Interviewer: Which surface of the target does this minibinder cover?

Designer: It covers an exposed strand and the neighbouring helices of an antibiotic biosynthesis monooxygenase from Clostridia. The binder's third strand pairs with the target's strand, and its helix lies against the helical patch. All structures and binding changes here are computed by a model, not measured.

Interviewer: The target sequence is: MLWSYLNIMWLRGKYKLCYTVIKVHERNDVKMTNFYVTYTLKDKAARDAFYGEVKTCGVIEKSLAEDGCIRYAYYYPADSENQILLWEQWESRQAQKNHTKQPHFKKLGEIKAKYPMETEILIEDVQV

The 67-residue starting binder is: SDEVIDRYEMLVELDGKEYPAKVEVFANGNLRLRIGNVPNYIVMRIAWKILEYAERRRAEKAAEKKQ

The two are predicted to dock like this:
Amino acid sequence: MLWSYLNIMWLRGKYKLCYTVIKVHERNDVKMTNFYVTYTLKDKAARDAFYGEVKTCGVIEKSLAEDGCIRYAYYYPADSENQILLWEQWESRQAQKNHTKQPHFKKLGEIKAKYPMETEILIEDVQV
Amino acid sequence: SDEVIDRYEMLVELDGKEYPAKVEVFANGNLRLRIGNVPNYIVMRIAWKILEYAERRRAEKAAEKKQ
Repeated sequence: MLWSYLNIMWLRGKYKLCYTVIKVHERNDVKMTNFYVTYTLKDKAARDAFYGEVKTCGVIEKSLAEDGCIRYAYYYPADSENQILLWEQWESRQAQKNHTKQPHFKKLGEIKAKYPMETEILIEDVQV
Repeated sequence: SDEVIDRYEMLVELDGKEYPAKVEVFANGNLRLRIGNVPNYIVMRIAWKILEYAERRRAEKAAEKKQ
């Protein structure tokens, strides 16, 4: 709360002073970030095959286990046969960036390489 | 729903290659990215470069206002 202030005030001058790392509040609200990722595939068969591989590769469970993951789930749109939505929700943008460095993220990339698809991403920062 | 206030077509450089991306900016600050058929790790790396650019621009605008 107050410590971050003190550390900032001490960073000026010729020397770097010893400081305590504090998670300050500063502001107020819990902030989280949504990534709504829509994949459009060739047809229903391709979509269903892609999701079948996703279900078995462990990416969902491993992503949910990551620090800062709030939601990681796939959804079929009611009015489309060749699309699938991934809704990711993270405590911060940095948490999602860390996710992109994980082995299970790379595994998902290998699966996606087998299926031609178009990707649309809606990114939404939420303040509470 | 949200209103789109700007649209851009960008070439994002990644490891010596350029990738096209279409970007829509919403009035509330949200972004929609459309990225071609590439492996997952390329898509999110492209997305992150766009996000980092947008954040830098936001910071530059804020600094200009304080002057």

What does Ala47Asn do?

Designer: Ala47, in the binder's helix, just grazes the target's Ile121. The mutant ranks lower than the start, and the model cannot place it with confidence. The space probably suits a small nonpolar group better than an amide.

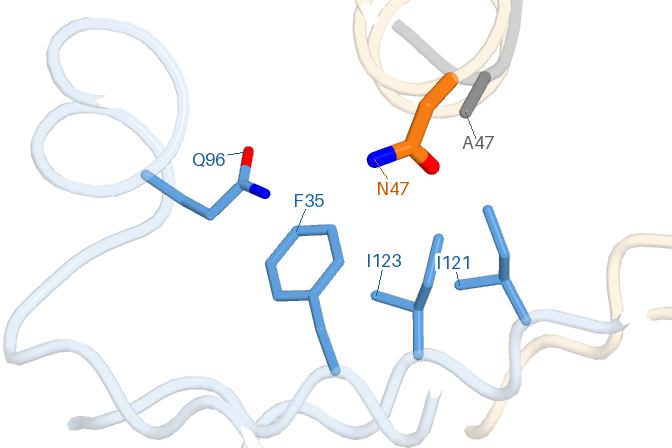
Ala47Asn overlaid on the earlier pose, with the old side chain gray, the new one orange, and target residues Phe35, Gln96, Ile121 and Ile123 blue. The close-ups each come from a single predicted structure, whose polar contacts are dashed; the description keeps to bonds found in a majority of the models.

Interviewer: What about Ile35Asp, in the binder's pairing strand?

Designer: Ile35 shares a backbone hydrogen bond with the target's Thr119. With aspartate, the design is far less likely to bind, by the model, and no reliable pose emerges. Isoleucine favors strands and tolerates burial, so a charge here may undermine the pairing.

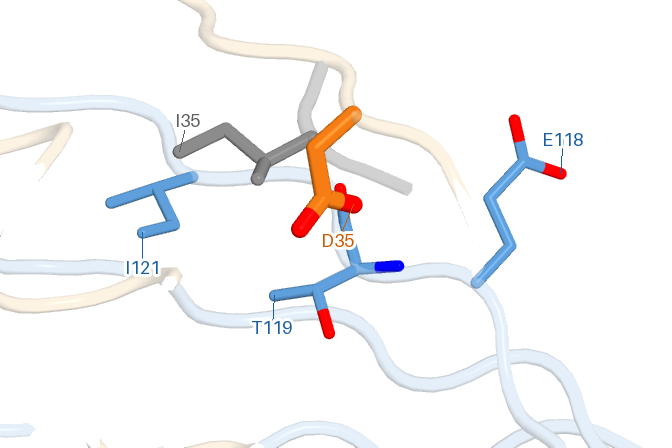
Ile35Asp overlaid on the earlier pose, beside target Glu118, Thr119 and Ile121.

Interviewer: And Glu55Met, in the helix?

Designer: Glu55 forms a salt bridge with the target's Arg93. This mutant scores far below the start. Its placement is uncertain, but neutral methionine cannot form that bridge, which suggests the charge pair helps anchor the helix.

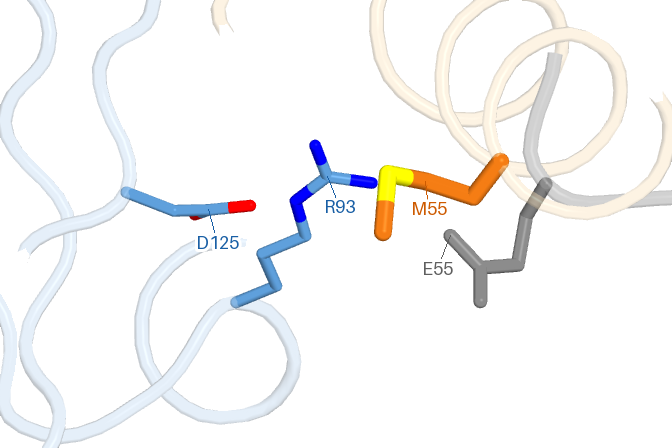
Glu55Met overlaid on the earlier pose, near target Arg93 and Asp125.

Interviewer: How does Leu51Phe fare, one turn back?

Designer: Leu51 rests against the target's Ile123. Phenylalanine makes a poorer predicted binder, without a dependable pose. Both residues are hydrophobic, so the difficulty may be the ring's rigid shape.

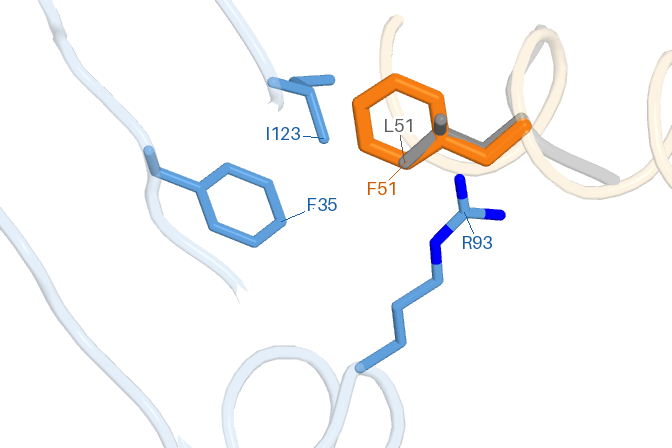
Leu51Phe overlaid on the earlier pose, with target Phe35, Arg93 and Ile123.

Interviewer: What happens with Trp48Tyr?

Designer: Trp48, also in the helix, lies against the target's Arg93 and Lys97 and hydrogen bonds to its Gln96. The modelled interface improves, and this becomes the best design so far. In a shifted pose, tyrosine keeps the Gln96 bond and Lys97 contact while adding hydrogen bonds to the backbone of Arg93 and Lys97. A smaller ring tipped with a hydroxyl seems to suit this polar surface.

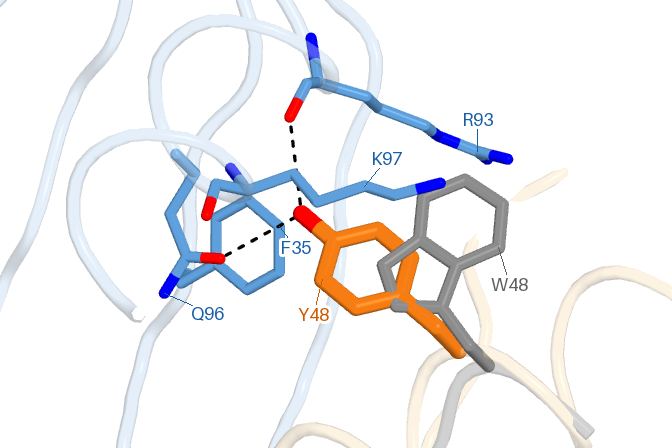
Trp48Tyr with the old binder overlaid on the new pose, near target Phe35, Arg93, Gln96 and Lys97.

Interviewer: With Tyr48 in place, what does Leu51Arg do?

Designer: Leu51 now touches the target's Arg93 and Ile123. The mutant ranks about level with the best design so far, so leucine stays. The pose shifts, and arginine contacts Arg93 but brings its positive charge near both that residue and target Lys97. Binder Val43 and Tyr48 gain packing, while Tyr48 loses its bond to the Arg93 backbone and Glu55 nears the target's like-charged Asp125. Gains and costs may cancel.

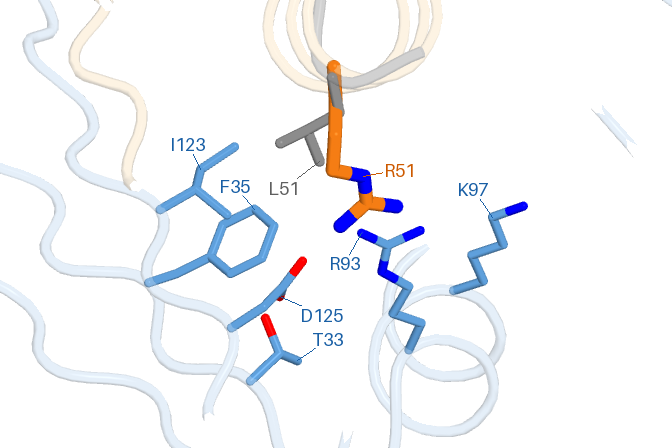
Leu51Arg among target Phe35, Arg93, Lys97, Ile123 and Asp125.

Interviewer: What about Leu33Ile, in the pairing strand?

Designer: The backbone of Leu33 hydrogen bonds to that of the target's Ile121. Isoleucine gives a better predicted binder and is carried forward. The bond persists in a shifted pose, where binder Tyr48 meets target Phe35 and binder Met44 leaves target Phe105. Those contacts don't clearly explain the gain, though isoleucine's branching near the backbone may steady the strand.

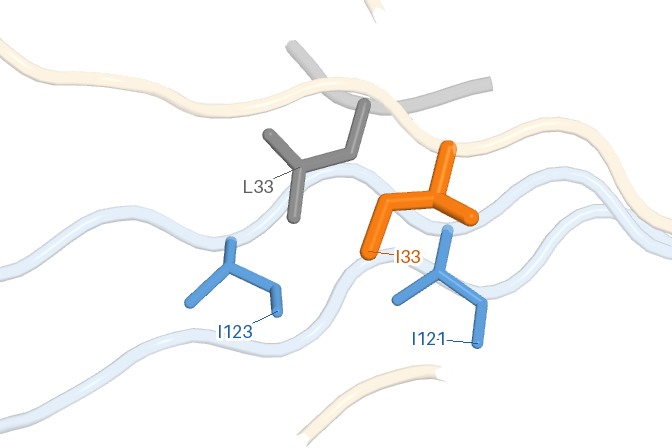
Leu33Ile opposite target Ile121 and Ile123.

Interviewer: And Leu31Ala, along the same strand?

Designer: Leu31 pairs through its backbone with the target's Ile123. The modelled interface deteriorates sharply. That pairing survives, but the binder moves and its Glu55 loses the salt bridge to target Arg93, despite new contacts from binder Tyr8 and Asn30. Leucine's bulk may be needed to hold strand and helix in position.

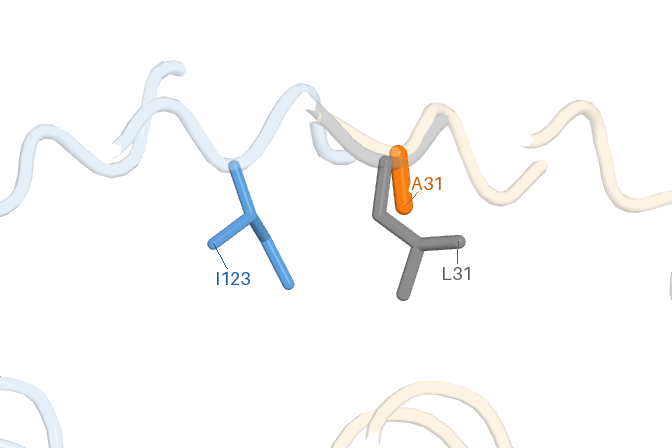
Leu31Ala with the old binder overlaid on the new pose, beside target Ile123.

Interviewer: What does Leu51Arg do now that Ile33 is present?

Designer: Here Leu51 touches only the target's Arg93. The mutant scores above the best design so far and replaces it. Arginine lies along Arg93 despite their like charges. Binder Leu31, Met44 and Tyr48 gain contact with target Ile123, Phe105 and Gln96 respectively, although Tyr48 loses target Phe35 and its bond to the Arg93 backbone. The benefit may come from this wider repacking, which would explain why the same substitution fares differently in different backgrounds.

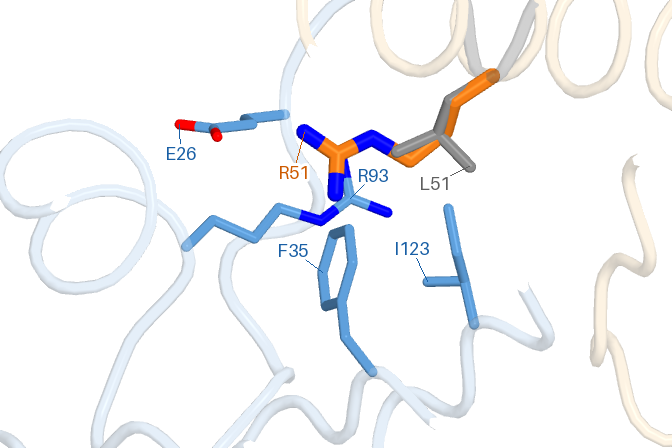
Leu51Arg with the old binder overlaid on the new pose, near target Glu26, Phe35, Arg93 and Ile123.

Interviewer: How about its neighbour, with Glu52Leu?

Designer: Glu52 sits in the helix without any lasting target contact. The ranking is essentially unchanged, and the substitution is not kept. Leucine finds no steady partner either, probably why exchanging a charge for a hydrophobic group matters little.

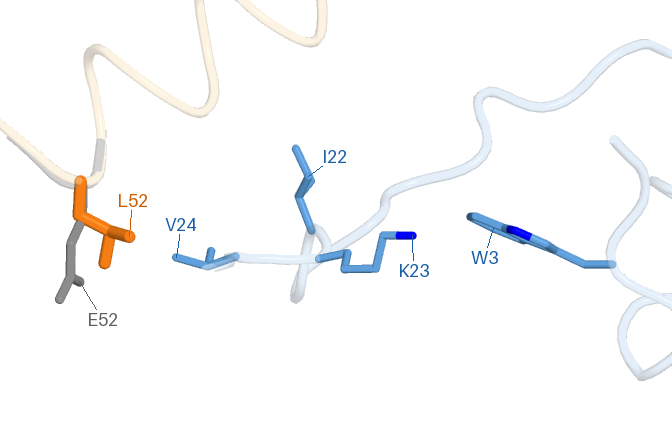
Glu52Leu with target Trp3, Ile22, Lys23 and Val24.

Interviewer: And Glu13Met, in the binder's first strand?

Designer: Glu13 has no consistent contact with the target. The mutant scores about the same, so glutamate stays. Methionine also appears to remain outside the interface.

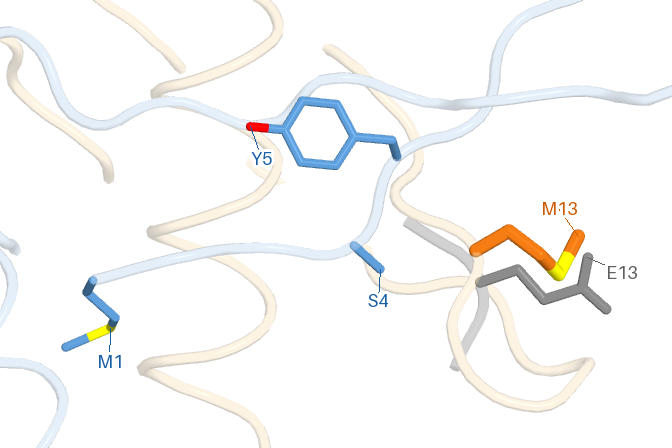
Glu13Met with target Met1, Ser4 and Tyr5.

Interviewer: What comes of Val12Phe, next door?

Designer: Val12 likewise has no stable partner on the target. By the model, binding is about as likely as before, and valine is retained. The pose shifts, but even the larger ring establishes no regular contact.

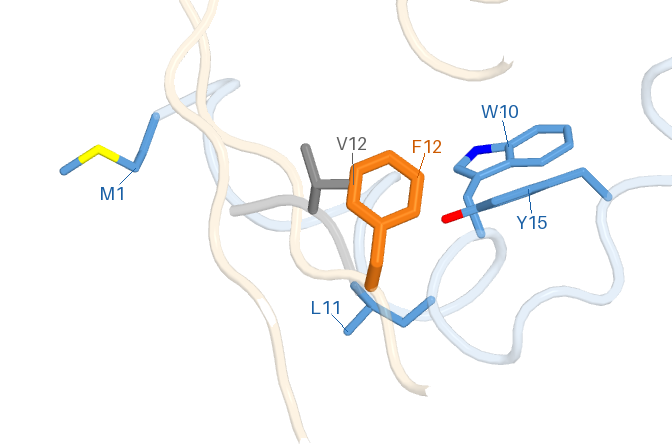
Val12Phe with target Met1, Trp10, Leu11 and Tyr15.

Interviewer: Back in the pairing strand, what does Ile35Asn do?

Designer: Ile35 still bonds to the backbone of the target's Thr119. Asparagine ranks far lower. The pose moves but the bond remains, so the contacts alone don't explain it. Since neutral asparagine and charged aspartate both fare badly, the position probably needs a hydrophobic, strand-favoring side chain.

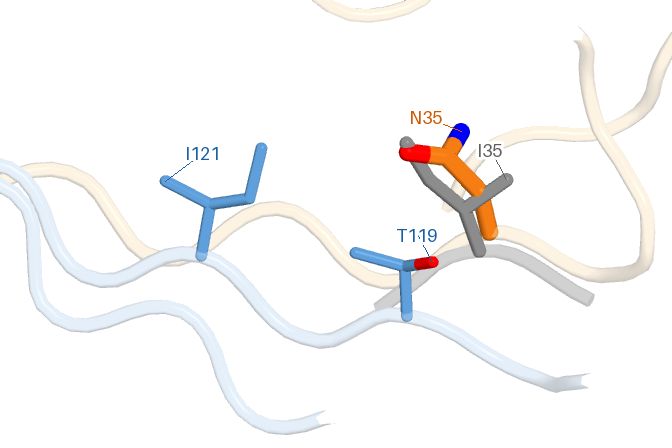
Ile35Asn beside target Thr119 and Ile121.

Interviewer: What about Arg51Tyr?

Designer: Arg51 leans from the helix against the target's similarly charged Arg93. Tyrosine makes a much poorer predicted binder. Yet it hydrogen bonds to target Arg93 and Asp125 and touches Arg93 and Ile123. Among other rearrangements, binder Met44 loses target Phe105, and Tyr48 loses its packing against target Gln96. As with phenylalanine, a rigid ring here may disturb how the helix sits, whatever local bonds it adds.

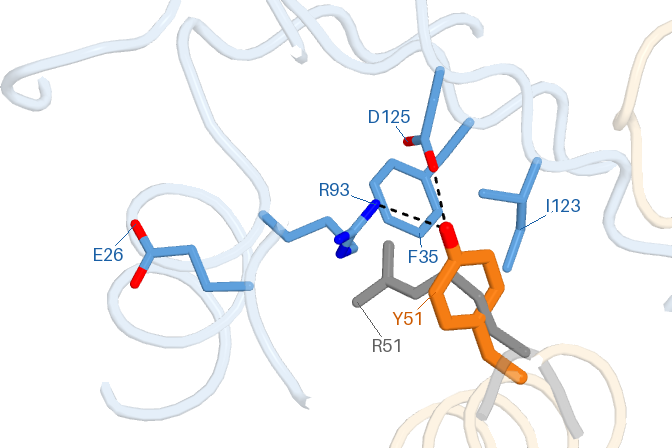
Arg51Tyr among target Glu26, Phe35, Arg93, Ile123 and Asp125.

Interviewer: And Asn37Asp, in the loop after the pairing strand?

Designer: Asn37 touches the target's Pro116 and hydrogen bonds to the backbone of its Met117. The modelled interface is about as good as before, and asparagine stays. In a shifted pose, aspartate preserves both interactions and also rests against Met117. Their similar shape seems to matter more than the charge.

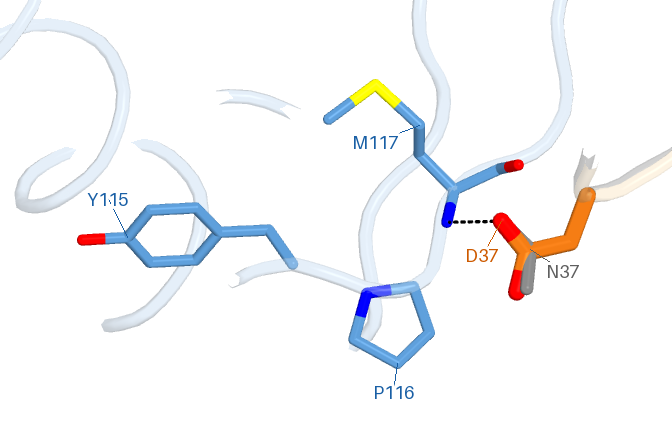
Asn37Asp beside target Tyr115, Pro116 and Met117.

Interviewer: How does Ala47Asn fare on the best design so far?

Designer: Ala47 still only brushes the target's Ile121. The mutant scores far below that design and has no trustworthy pose. A loss in both backgrounds suggests that this light contact marks a tight space, with little room for a larger polar group.

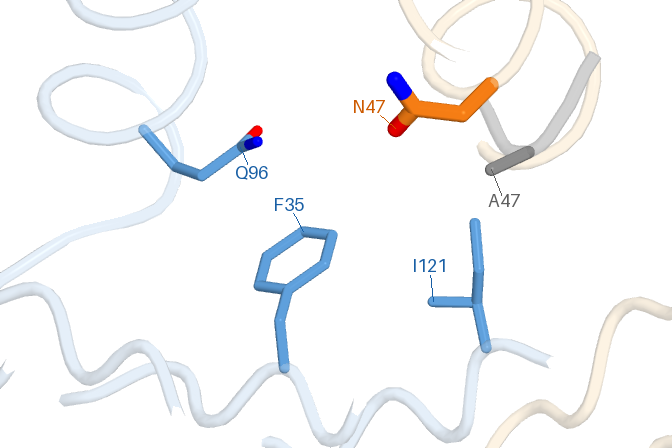
Ala47Asn near target Phe35, Gln96 and Ile121.

Interviewer: What happens with Tyr48Arg?

Designer: Tyr48 hydrogen bonds to the target's Gln96 and nestles against Gln96 and Lys97. The model finds this mutant much less likely to bind and cannot settle its position. Arginine removes the aromatic face that tryptophan and tyrosine share, and it may also be repelled by the target's Lys97.

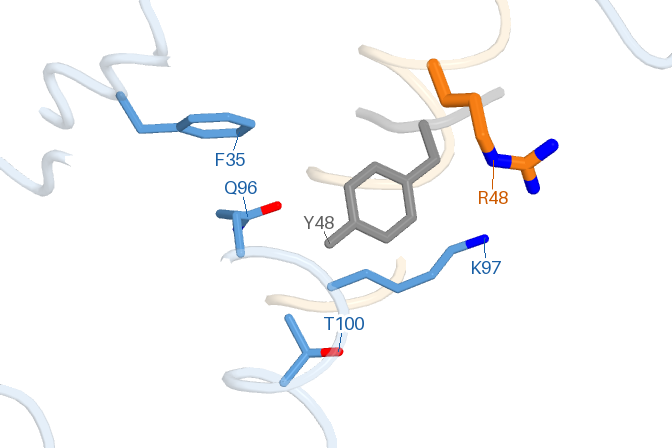
Tyr48Arg overlaid on the earlier pose, with target Phe35, Gln96, Lys97 and Thr100.

Interviewer: And Leu31Tyr?

Designer: Leu31 now meets the target's Ile123 through both packing and strand pairing. The mutant ranks much lower. Tyrosine keeps both interactions in a shifted pose, and binder Phe26 reaches target Leu122, so no lost contact accounts for the drop. Taken with the alanine result, this suggests a space fitted to a medium-sized aliphatic side chain.

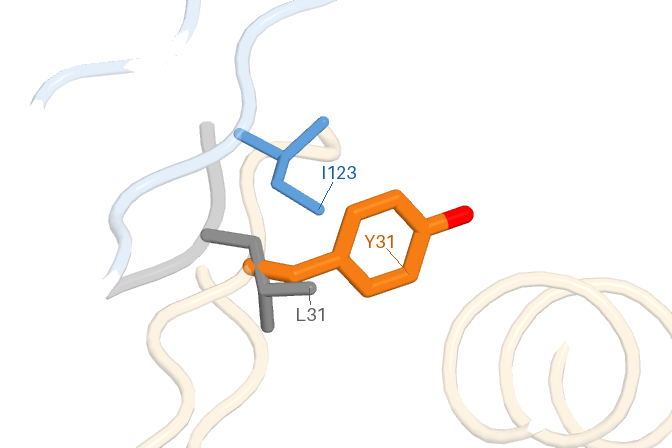
Leu31Tyr beside target Ile123.

Interviewer: What does Gly36Arg do in the loop?

Designer: Gly36 skims the target's Met117, Glu118 and Thr119. The modelled interface deteriorates. Arginine gains a salt bridge with Glu118, but the pose shifts and binder Asn37 loses its hold on target Pro116 and Met117. Binder Asn40 trades target Gly109 for contacts with Met117 and the Lys112 backbone. Glycine may allow a loop shape worth more than the added charge pair.

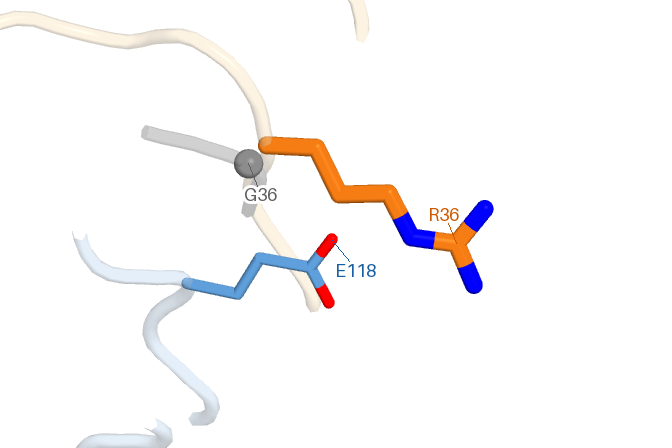
Gly36Arg beside target Glu118.

Interviewer: Which design is best overall?

Designer: The one carrying Leu33Ile+Trp48Tyr+Leu51Arg. It is a far better predicted binder than the start, and its interface is modelled with confidence. Its sequence is: SDEVIDRYEMLVELDGKEYPAKVEVFANGNLRIRIGNVPNYIVMRIAYKIREYAERRRAEKAAEKKQ

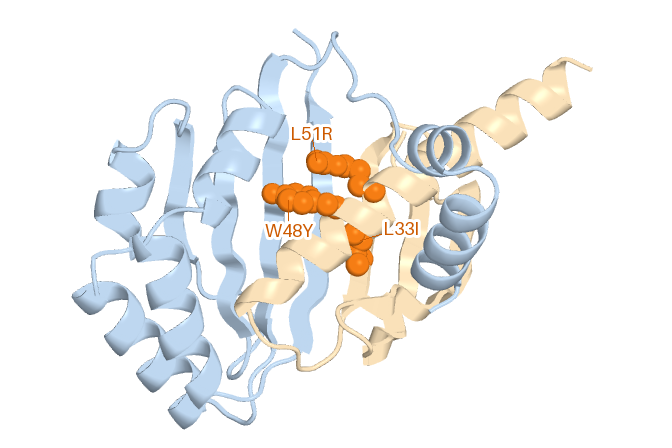
The whole final complex, with the target pale blue, the binder pale orange, and the side chains changed by Leu33Ile+Trp48Tyr+Leu51Arg as orange spheres.

Interviewer: So what does this target want from a binder?

Designer: The predictions favor a strand whose positions 31, 33 and 35 pair with the target's Ile123, Ile121 and Thr119. Although these are backbone bonds, the side chains matter: leucine is preferred at 31 and isoleucine at 33 and 35. Between them, binder Arg32 and Arg34 form salt bridges with target Glu120, though no substitution tests them. In the loop, the model favors glycine at 36 and accepts asparagine or aspartate at 37.

On the binder's helix, it favors small alanine at 47, tyrosine at 48 against target Gln96 and Lys97, and glutamate at 55 opposite target Arg93. Position 51 suits a flexible, nonaromatic side chain, with arginine ahead of leucine only once Ile33 is present. Binder Met44 covers target Phe35, Thr100 and Phe105, and binder Asn40 bonds to target Lys112, both also untested.

The predictions argue against polar replacements at binder positions 35 and 47, a much smaller or larger residue at 31, aromatic rings at 51, arginine at 36 or 48, and losing the charge at 55. Substitutions at 12, 13 and 52, which lack steady target contacts, make little difference.